A binder for this site had to solve a mixed chemical problem. The target, an HTH luxR-type domain-containing protein from Chryseobacterium, presented a largely helical surface on which aromatic and aliphatic side chains lay among positively charged ones. A partner had to cover the nonpolar groups without stranding the charges away from water.

The target's sequence was: MEERDLLILKCLANGLQINEIALSLQKENGISVSISTIEKRLNVIRKQFGAKTLFQLGIILKKKIYFRLPS

The starting design was a minibinder of 93 residues: SEEDEEEIEEVIEVVRQVLKQAEKDVDQRKKLKKKGKKLSKEELEEDAKLLEDFLADFLEFVKERKNGNEKIEKVIKRIKRKFEKIIEAIKEL

Structure prediction before any mutation:
């Protein structure tokens, strides 16, 4: 999984909407990515995680990041 | 331990975000229903189940970590009650 995809997933897990993800990537990481590209990447990743919706994907990601954090 | 308490507090904030979004979604669905729109029972049942599973996972996560802290236990109980009310509200739509 590419570094850009991981950044997108972190934004989604933090509750950002797709337009907010695009802004955050530009502002925080200097990455210019269209909303359409983010939607396409999230749709592919959503299917890889077995999620029917982005809301489900967000819940799955929150569980992985926060409920099972290495510490 | 203090490390476990800090971890629980971070997770509590994430859980509050889920509650806030769920409350917003219920309010939005109530507005649509008031306008005469039909709501999908399948989607409502799926959302209710998703939140039930999320709550169960959260409660399992905190079970080993709360270690008798009365303040944290009160917060967890309040969150649990809020989840239960939102889930019920979804089912009643």
């Amino acid at each position: 999984m590419e570094e850009r995809d991981l950044l997108i997933l972190k934004c989604l897990a933090n509750g950002l909407q797709i337009n907010e993800i695009a802004l955050s990537l530009q502002k925080e990481n200097g990455i210019s990515v269209s909303i359409s590209t983010i939607e396409k990447r999230l749709n592919v990743i959503r299917k890889q995680f077995g999620a029917k919706t982005l809301f489900q994907l967000g819940i799955i990601l929150k569980k992985k990041i926060y409920f099972r954090l290495p510490s | 331990s203090e490390e476990d308490e800090e971890e629980i507090e971070e997770v509590i904030e994430v859980v509050r975000q889920v509650l806030k979004q769920a409350e917003k979604d219920v309010d939005q669905r109530k507005k649509l229903k008031k306008k005469g729109k039909k709501l999908s029972k399948e989607e409502l049942e799926e959302d209710a189940k998703l939140l039930e599973d999320f709550l169960a996972d959260f409660l399992e996560f905190v079970k080993e970590r709360k270690n008798g802290n009365e303040k944290i236990e009160k917060v967890i109980k309040r969150i649990k009650r809020k989840f239960e009310k939102i889930i019920e509200a979804i089912k009643e739509l």

Every structure and binding outcome described here was predicted by computation, and none was measured.

At the start, the binder's first helix lay against the target's Phe55, Ile59, Lys62, Tyr66 and Phe67. Its second helix shared several of these partners and formed salt bridges with the target's Lys52 and Lys63. In each round, a script made one or more replacements in the incumbent, the best design so far, and the two versions were compared.

Round 1 changed phenylalanine 54 to isoleucine in the second helix, where the ring had rested on the target's Ile59, Lys63 and Phe67. When this replacement was introduced, predicted binding declined. The variant had no reliable docked position. A shorter, branched side chain probably could not span the three partners as the flat ring had.

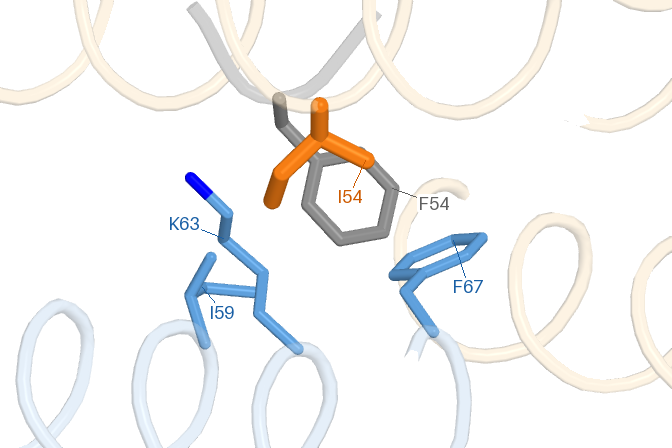
Phenylalanine 54 to isoleucine beside the target's Ile59, Lys63 and Phe67, with the old side chain in gray, the new one in orange and target residues in blue. Here and below, any dashes link polar atoms that lie close in one sampled model; the discussion ignores those that don't recur across predictions.

Round 2 changed aspartate 53 to glutamine, at a second-helix position that only grazed the target's Lys63. Carrying it, the binder was expected to attach about as firmly as before, and the incumbent stayed. Glutamine was just as peripheral, which suggested that the lost charge had contributed little.

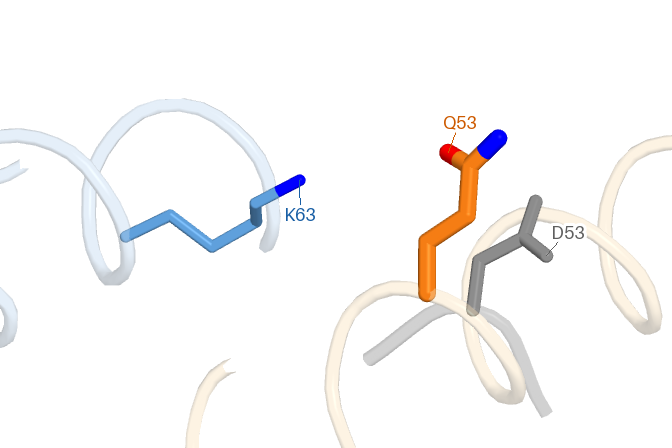
Aspartate 53 to glutamine near the target's Lys63.

Round 3 changed phenylalanine 54 to tyrosine, again at the ring contacting the target's Ile59, Lys63 and Phe67. Next to the incumbent, this variant was predicted to bind worse. Its placement on the target was uncertain. Aromaticity alone was evidently insufficient, perhaps because the added hydroxyl lacked room or a hydrogen-bonding partner.

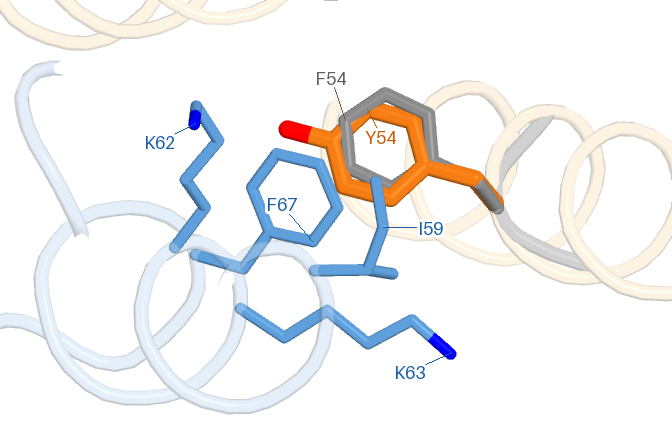
Phenylalanine 54 to tyrosine, laid onto the earlier design's pose, with the target's Ile59, Lys62, Lys63 and Phe67.

Round 4 combined valine 15 to tyrosine, glutamate 46 to glutamine, leucine 51 to valine and aspartate 57 to arginine. Val15, in the first helix, had leaned on the target's Phe67. In the second, Glu46 had paired with the target's Lys52, Leu51 had brushed its Phe55, and Asp57 had contacted its Phe67 and paired with its Lys63. Taken together, these replacements appeared to disfavor binding strongly in the model. No convincing complex emerged. Removing two salt-bridging acids and facing a lysine with arginine was a plausible cause, although no replacement was isolated.

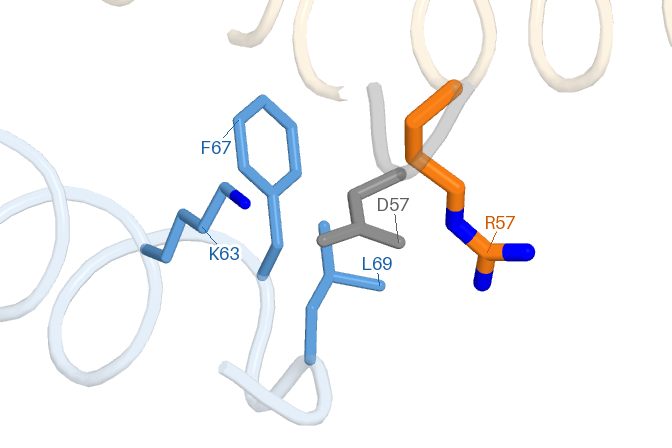
Aspartate 57 to arginine beside the target's Lys63, Phe67 and Leu69.

Round 5 made three first-helix replacements: glutamate 13 to lysine, valine 14 to proline and aspartate 25 to glutamine. Only Val14 had made steady contact, with the target's Lys62 and Tyr66. The set greatly boosted predicted affinity, and this design became the incumbent.

Pro14 kept both partners, Lys13 stayed off the target, and Gln25 reached the target's Phe55. Elsewhere, the binder's Gln17, Asp47 and Leu51 settled against the target's Lys62, Phe55 and Ile59, respectively. Proline usually strains a helix, so the result was unusual. The scattered new contacts suggested that the binder had reseated itself, but did not reveal which replacement was responsible.

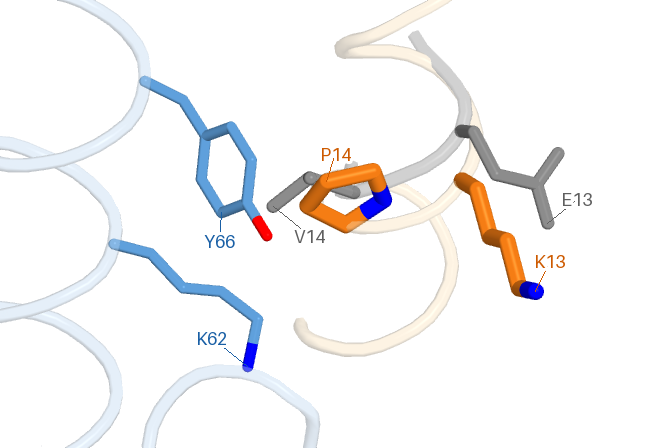
Valine 14 to proline and glutamate 13 to lysine, with the target's Lys62 and Tyr66.

Round 6 changed leucine 51 to threonine, removing a side chain that now lay against the target's Ile59. With this replacement in the incumbent, computed binding declined. Threonine only skimmed the target's Phe55 and Ile59, and the binder's Gln17 lost its packing with the target's Lys62. The smaller, more polar residue probably left a nonpolar patch poorly covered.

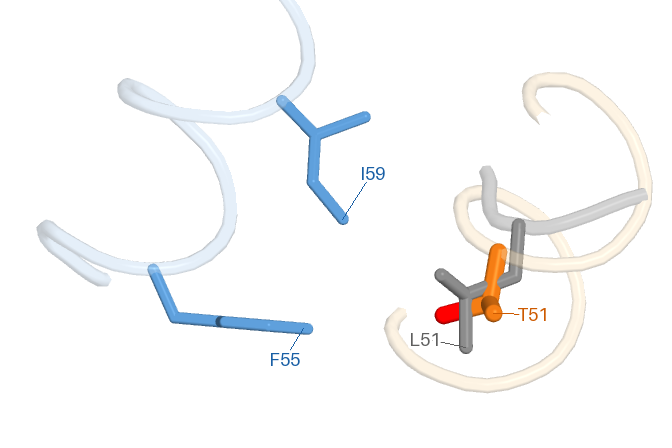
Leucine 51 to threonine near the target's Phe55 and Ile59.

Round 7 paired glutamine 21 to methionine in the first helix with glutamate 42 to leucine in the second. Gln21 had rested on the target's Phe55, and Glu42 had formed a salt bridge with its Lys52. Carrying both, the binder was predicted to attach less firmly. Met21 touched the target's Phe55 and Gly58, and the binder's Gln17 gained a hydrogen bond to the target's Lys62, but Leu42 hardly met Lys52. The lost charge pair may have outweighed these gains, though the replacements were not tested separately.

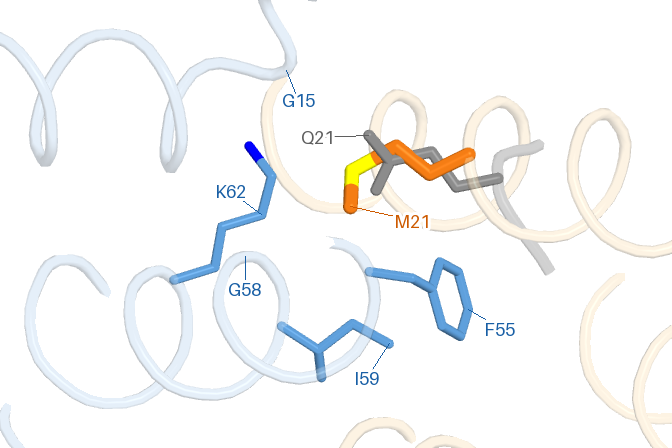
Glutamine 21 to methionine among the target's Gly15, Phe55, Gly58, Ile59 and Lys62.

Round 8 changed valine 15 to serine, at the first-helix position leaning on the target's Phe67. Next to the incumbent, the variant was modelled as binding better, and it took over. Serine scarcely touched the ring, so the contacts did not explain the gain. One possibility was that a small side chain eased crowding around Phe67.

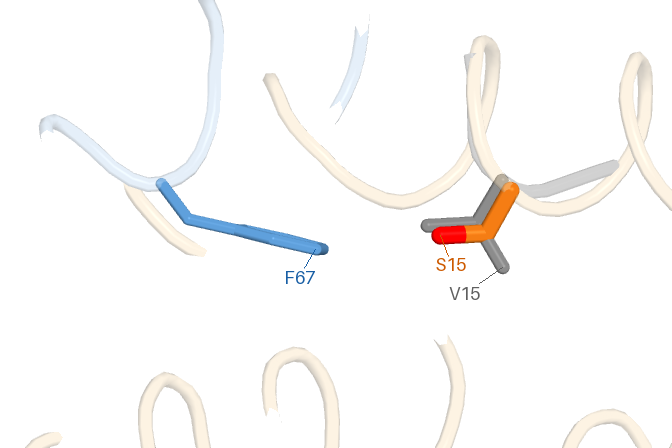
Valine 15 to serine beside the target's Phe67.

Round 9 joined proline 14 to isoleucine with glutamate 43 to isoleucine. Pro14 had contacted the target's Lys62 and Tyr66, while Glu43, in the second helix, had only fleeting contact with its Thr53 and Gln56. Taken as a pair, the replacements appeared to favor predicted binding, and both were kept.

Ile14 retained proline's partners, Ile43 packed against the target's Lys52 and Thr53, and the binder's Glu10 came to rest on the target's Tyr66. A restored backbone hydrogen bond in the first helix and extra nonpolar contact from the second could each have helped.

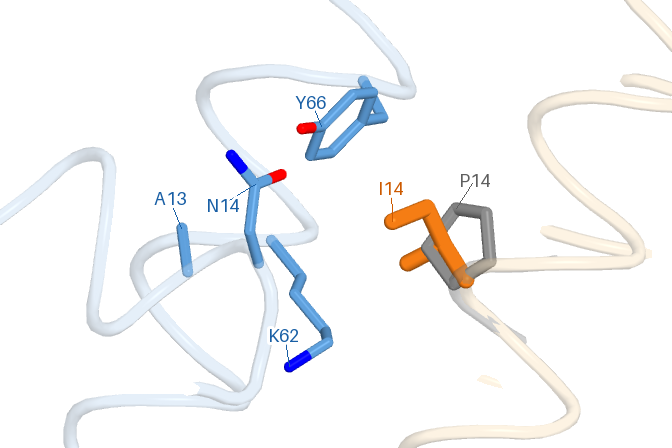
Proline 14 to isoleucine with the target's Ala13, Asn14, Lys62 and Tyr66.

Round 10 changed valine 18 to leucine in the first helix. In the incumbent, this valine reached only the target's Lys62. The replacement boosted computed affinity and was carried forward. Leucine touched the target's Phe55 and Ile59 as well as Lys62, while the binder's Gln17 exchanged its packing on Lys62 for a hydrogen bond and contacted the target's Asn14. One extra carbon apparently let the side chain fill the space between three target residues.

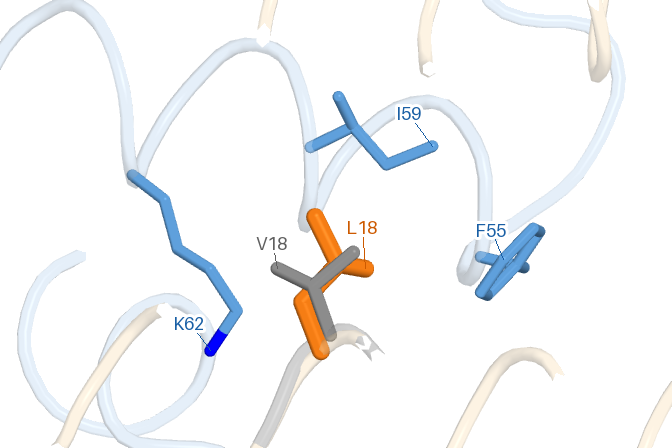
Valine 18 to leucine among the target's Phe55, Ile59 and Lys62.

Round 11 combined glutamine 17 to leucine, alanine 22 to serine, leucine 50 to methionine and phenylalanine 61 to lysine. Gln17 had hydrogen-bonded to the target's Lys62 and to the backbone of its Asn14 and Gly15. Ala22 had rested on the target's Phe55, Leu50 on its Gln56 and Ile59, and Phe61 on its Phe67. When all four were introduced, predicted binding improved, giving a new incumbent.

Leu17 packed against the target's Asn14 and Lys62, and Met50 extended its reach to Ile60. Lys61 lay along the target's Phe67 and hydrogen-bonded to its backbone, despite the like charge of Arg68 nearby. Ser22 made little contact. The binder's Gln21 traded Phe55 for a hydrogen bond to Lys62, and its Ile43 left Lys52. Broader packing may have paid for the lost contacts, but the credit belonged to the set.

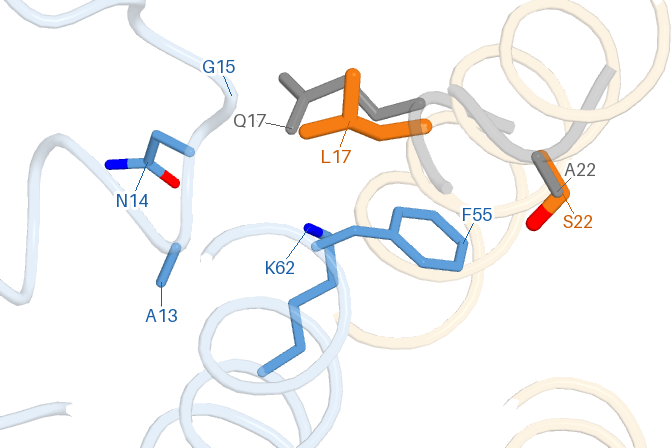
Glutamine 17 to leucine and alanine 22 to serine, with the target's Ala13, Asn14, Gly15, Phe55 and Lys62.

Round 12 changed phenylalanine 54 to leucine, where the ring still spanned the target's Ile59, Lys63 and Phe67. Carrying leucine, the binder was expected to attach much less firmly. Leu54 no longer reached Ile59, and the binder's Asp57 and Lys61 lost their packing on Lys63 and Phe67, respectively. As with isoleucine, hydrophobicity seemed no substitute for the ring's shape, which may also have steadied neighboring contacts.

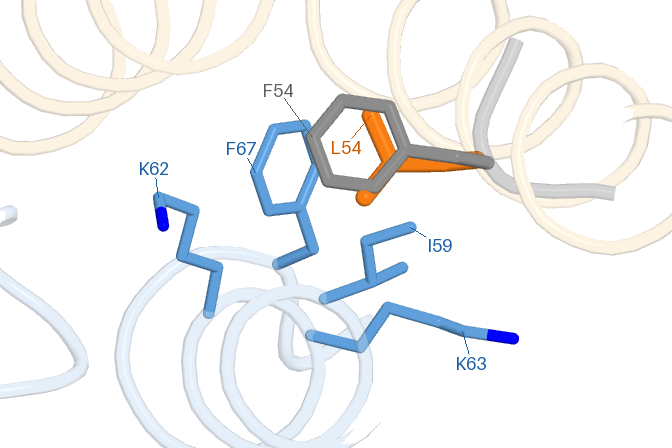
Phenylalanine 54 to leucine beside the target's Ile59, Lys62, Lys63 and Phe67.

Round 13 combined glutamate 7 to glutamine, leucine 18 to proline and aspartate 47 to methionine. Glu7 had formed a salt bridge with the target's Arg68, and Leu18 had spanned its Phe55, Ile59 and Lys62. Asp47, in the second helix, had touched the target's Phe55 and hydrogen-bonded to its Gln56. Next to the incumbent, the variant was predicted to bind far worse, and it could not be placed with confidence. Proline was a natural suspect, since it removed a well-fitted leucine and could distort the helix, but the lost polar contacts might also have mattered.

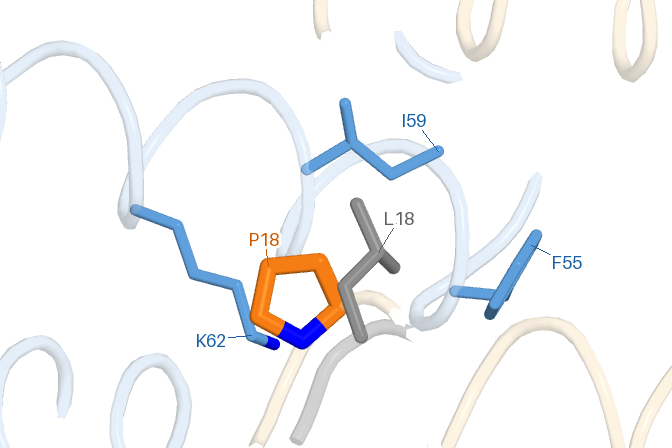
Leucine 18 to proline, laid onto the earlier design's pose, with the target's Phe55, Ile59 and Lys62.

Round 14 combined leucine 17 to isoleucine, isoleucine 43 to valine, aspartate 47 to glutamine and phenylalanine 54 to leucine. On the target, Leu17 had contacted Asn14 and Lys62, Ile43 had touched Thr53, Asp47 had met Phe55 and Gln56, and Phe54 had spanned Ile59, Lys63 and Phe67. Taken together, the replacements appeared to disfavor modelled binding heavily. No dependable binding mode was found. Leu54 had been very costly alone and could account for this, leaving the other three unjudged.

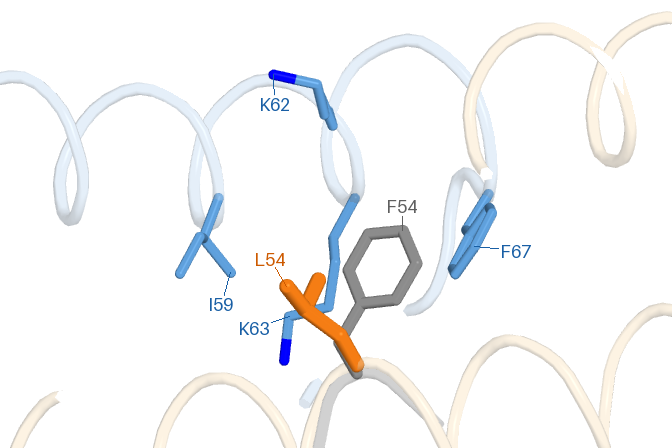
Phenylalanine 54 to leucine, laid onto the earlier design's pose, with the target's Ile59, Lys62, Lys63 and Phe67.

Round 15 changed aspartate 47 to glycine, deleting the side chain that touched the target's Phe55 and hydrogen-bonded to its Gln56. The replacement left predicted affinity about the same, and the incumbent remained. Glycine kept only a trace of contact with Gln56. The aspartate's interactions therefore seemed dispensable, perhaps because water could serve Gln56 equally well.

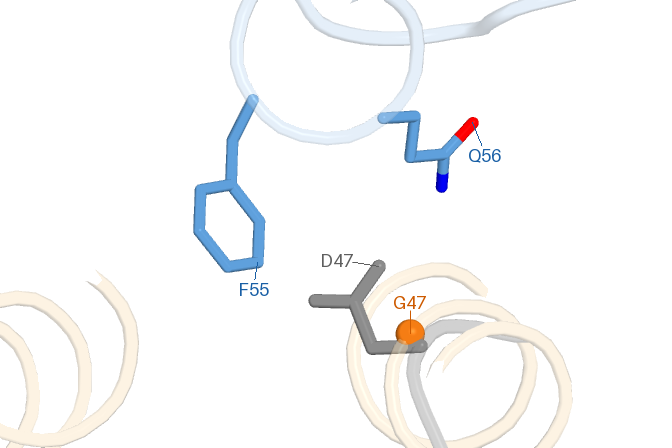
Aspartate 47 to glycine near the target's Phe55 and Gln56.

Round 16 paired aspartate 47 to serine with phenylalanine 58 to tryptophan. Asp47 had engaged the target's Phe55 and Gln56, and Phe58, further along the second helix, had rested on its Phe67. When both were introduced, computed binding declined sharply. Ser47 still hydrogen-bonded to Gln56 and Trp58 still touched Phe67, so the contacts offered little explanation. Since position 47 had tolerated glycine, tryptophan's bulk was the likelier cause, though it was never tested alone.

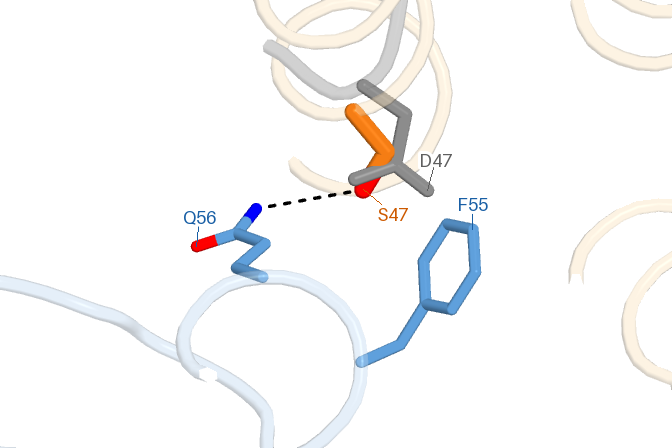
Aspartate 47 to serine beside the target's Phe55 and Gln56.

The best design overall was the incumbent from round 11, which included the replacements kept in rounds 5, 8, 9 and 10. It was predicted to bind far better than the starting design, with a confidently modelled interface.

Its sequence was: SEEDEEEIEEVIKISRLLLKQSEKQVDQRKKLKKKGKKLSKEILEEDAKMLEDFLADFLEKVKERKNGNEKIEKVIKRIKRKFEKIIEAIKEL

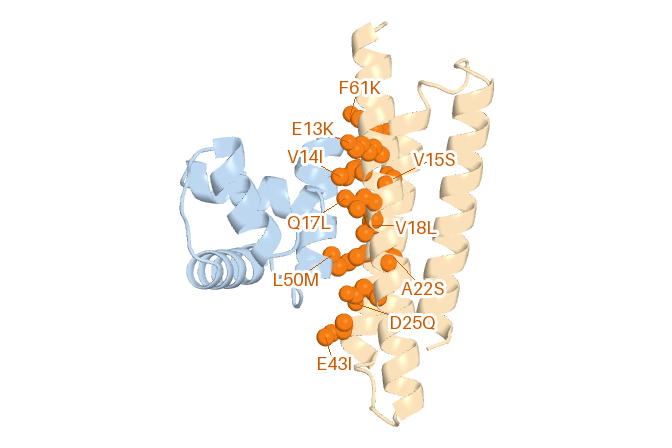
The final complex, with the target in pale blue, the binder in pale orange and side chains that differ from the start as orange spheres.

For this target, the predictions favored a closely fitted nonpolar core. The clearest requirement was phenylalanine at binder position 54, across the target's Ile59, Lys63 and Phe67. Leucines at 18 and 51 suited the patch around the target's Ile59, and serine was preferred to valine at 15. The binder's Ile14, Leu17, Ile43, Met50 and Lys61 extended or maintained the interface, but were supported only as parts of sets. Around the core, the favored design kept Glu7, Glu46 and Asp57 opposite the target's Arg68, Lys52 and Lys63, whereas the acids at binder positions 47 and 53 seemed optional.

The predictions argued against isoleucine, leucine or tyrosine at binder position 54, and against threonine at 51. Less directly, they counseled against proline at 18, enlarging Phe58, and removing the acids that formed salt bridges with the target.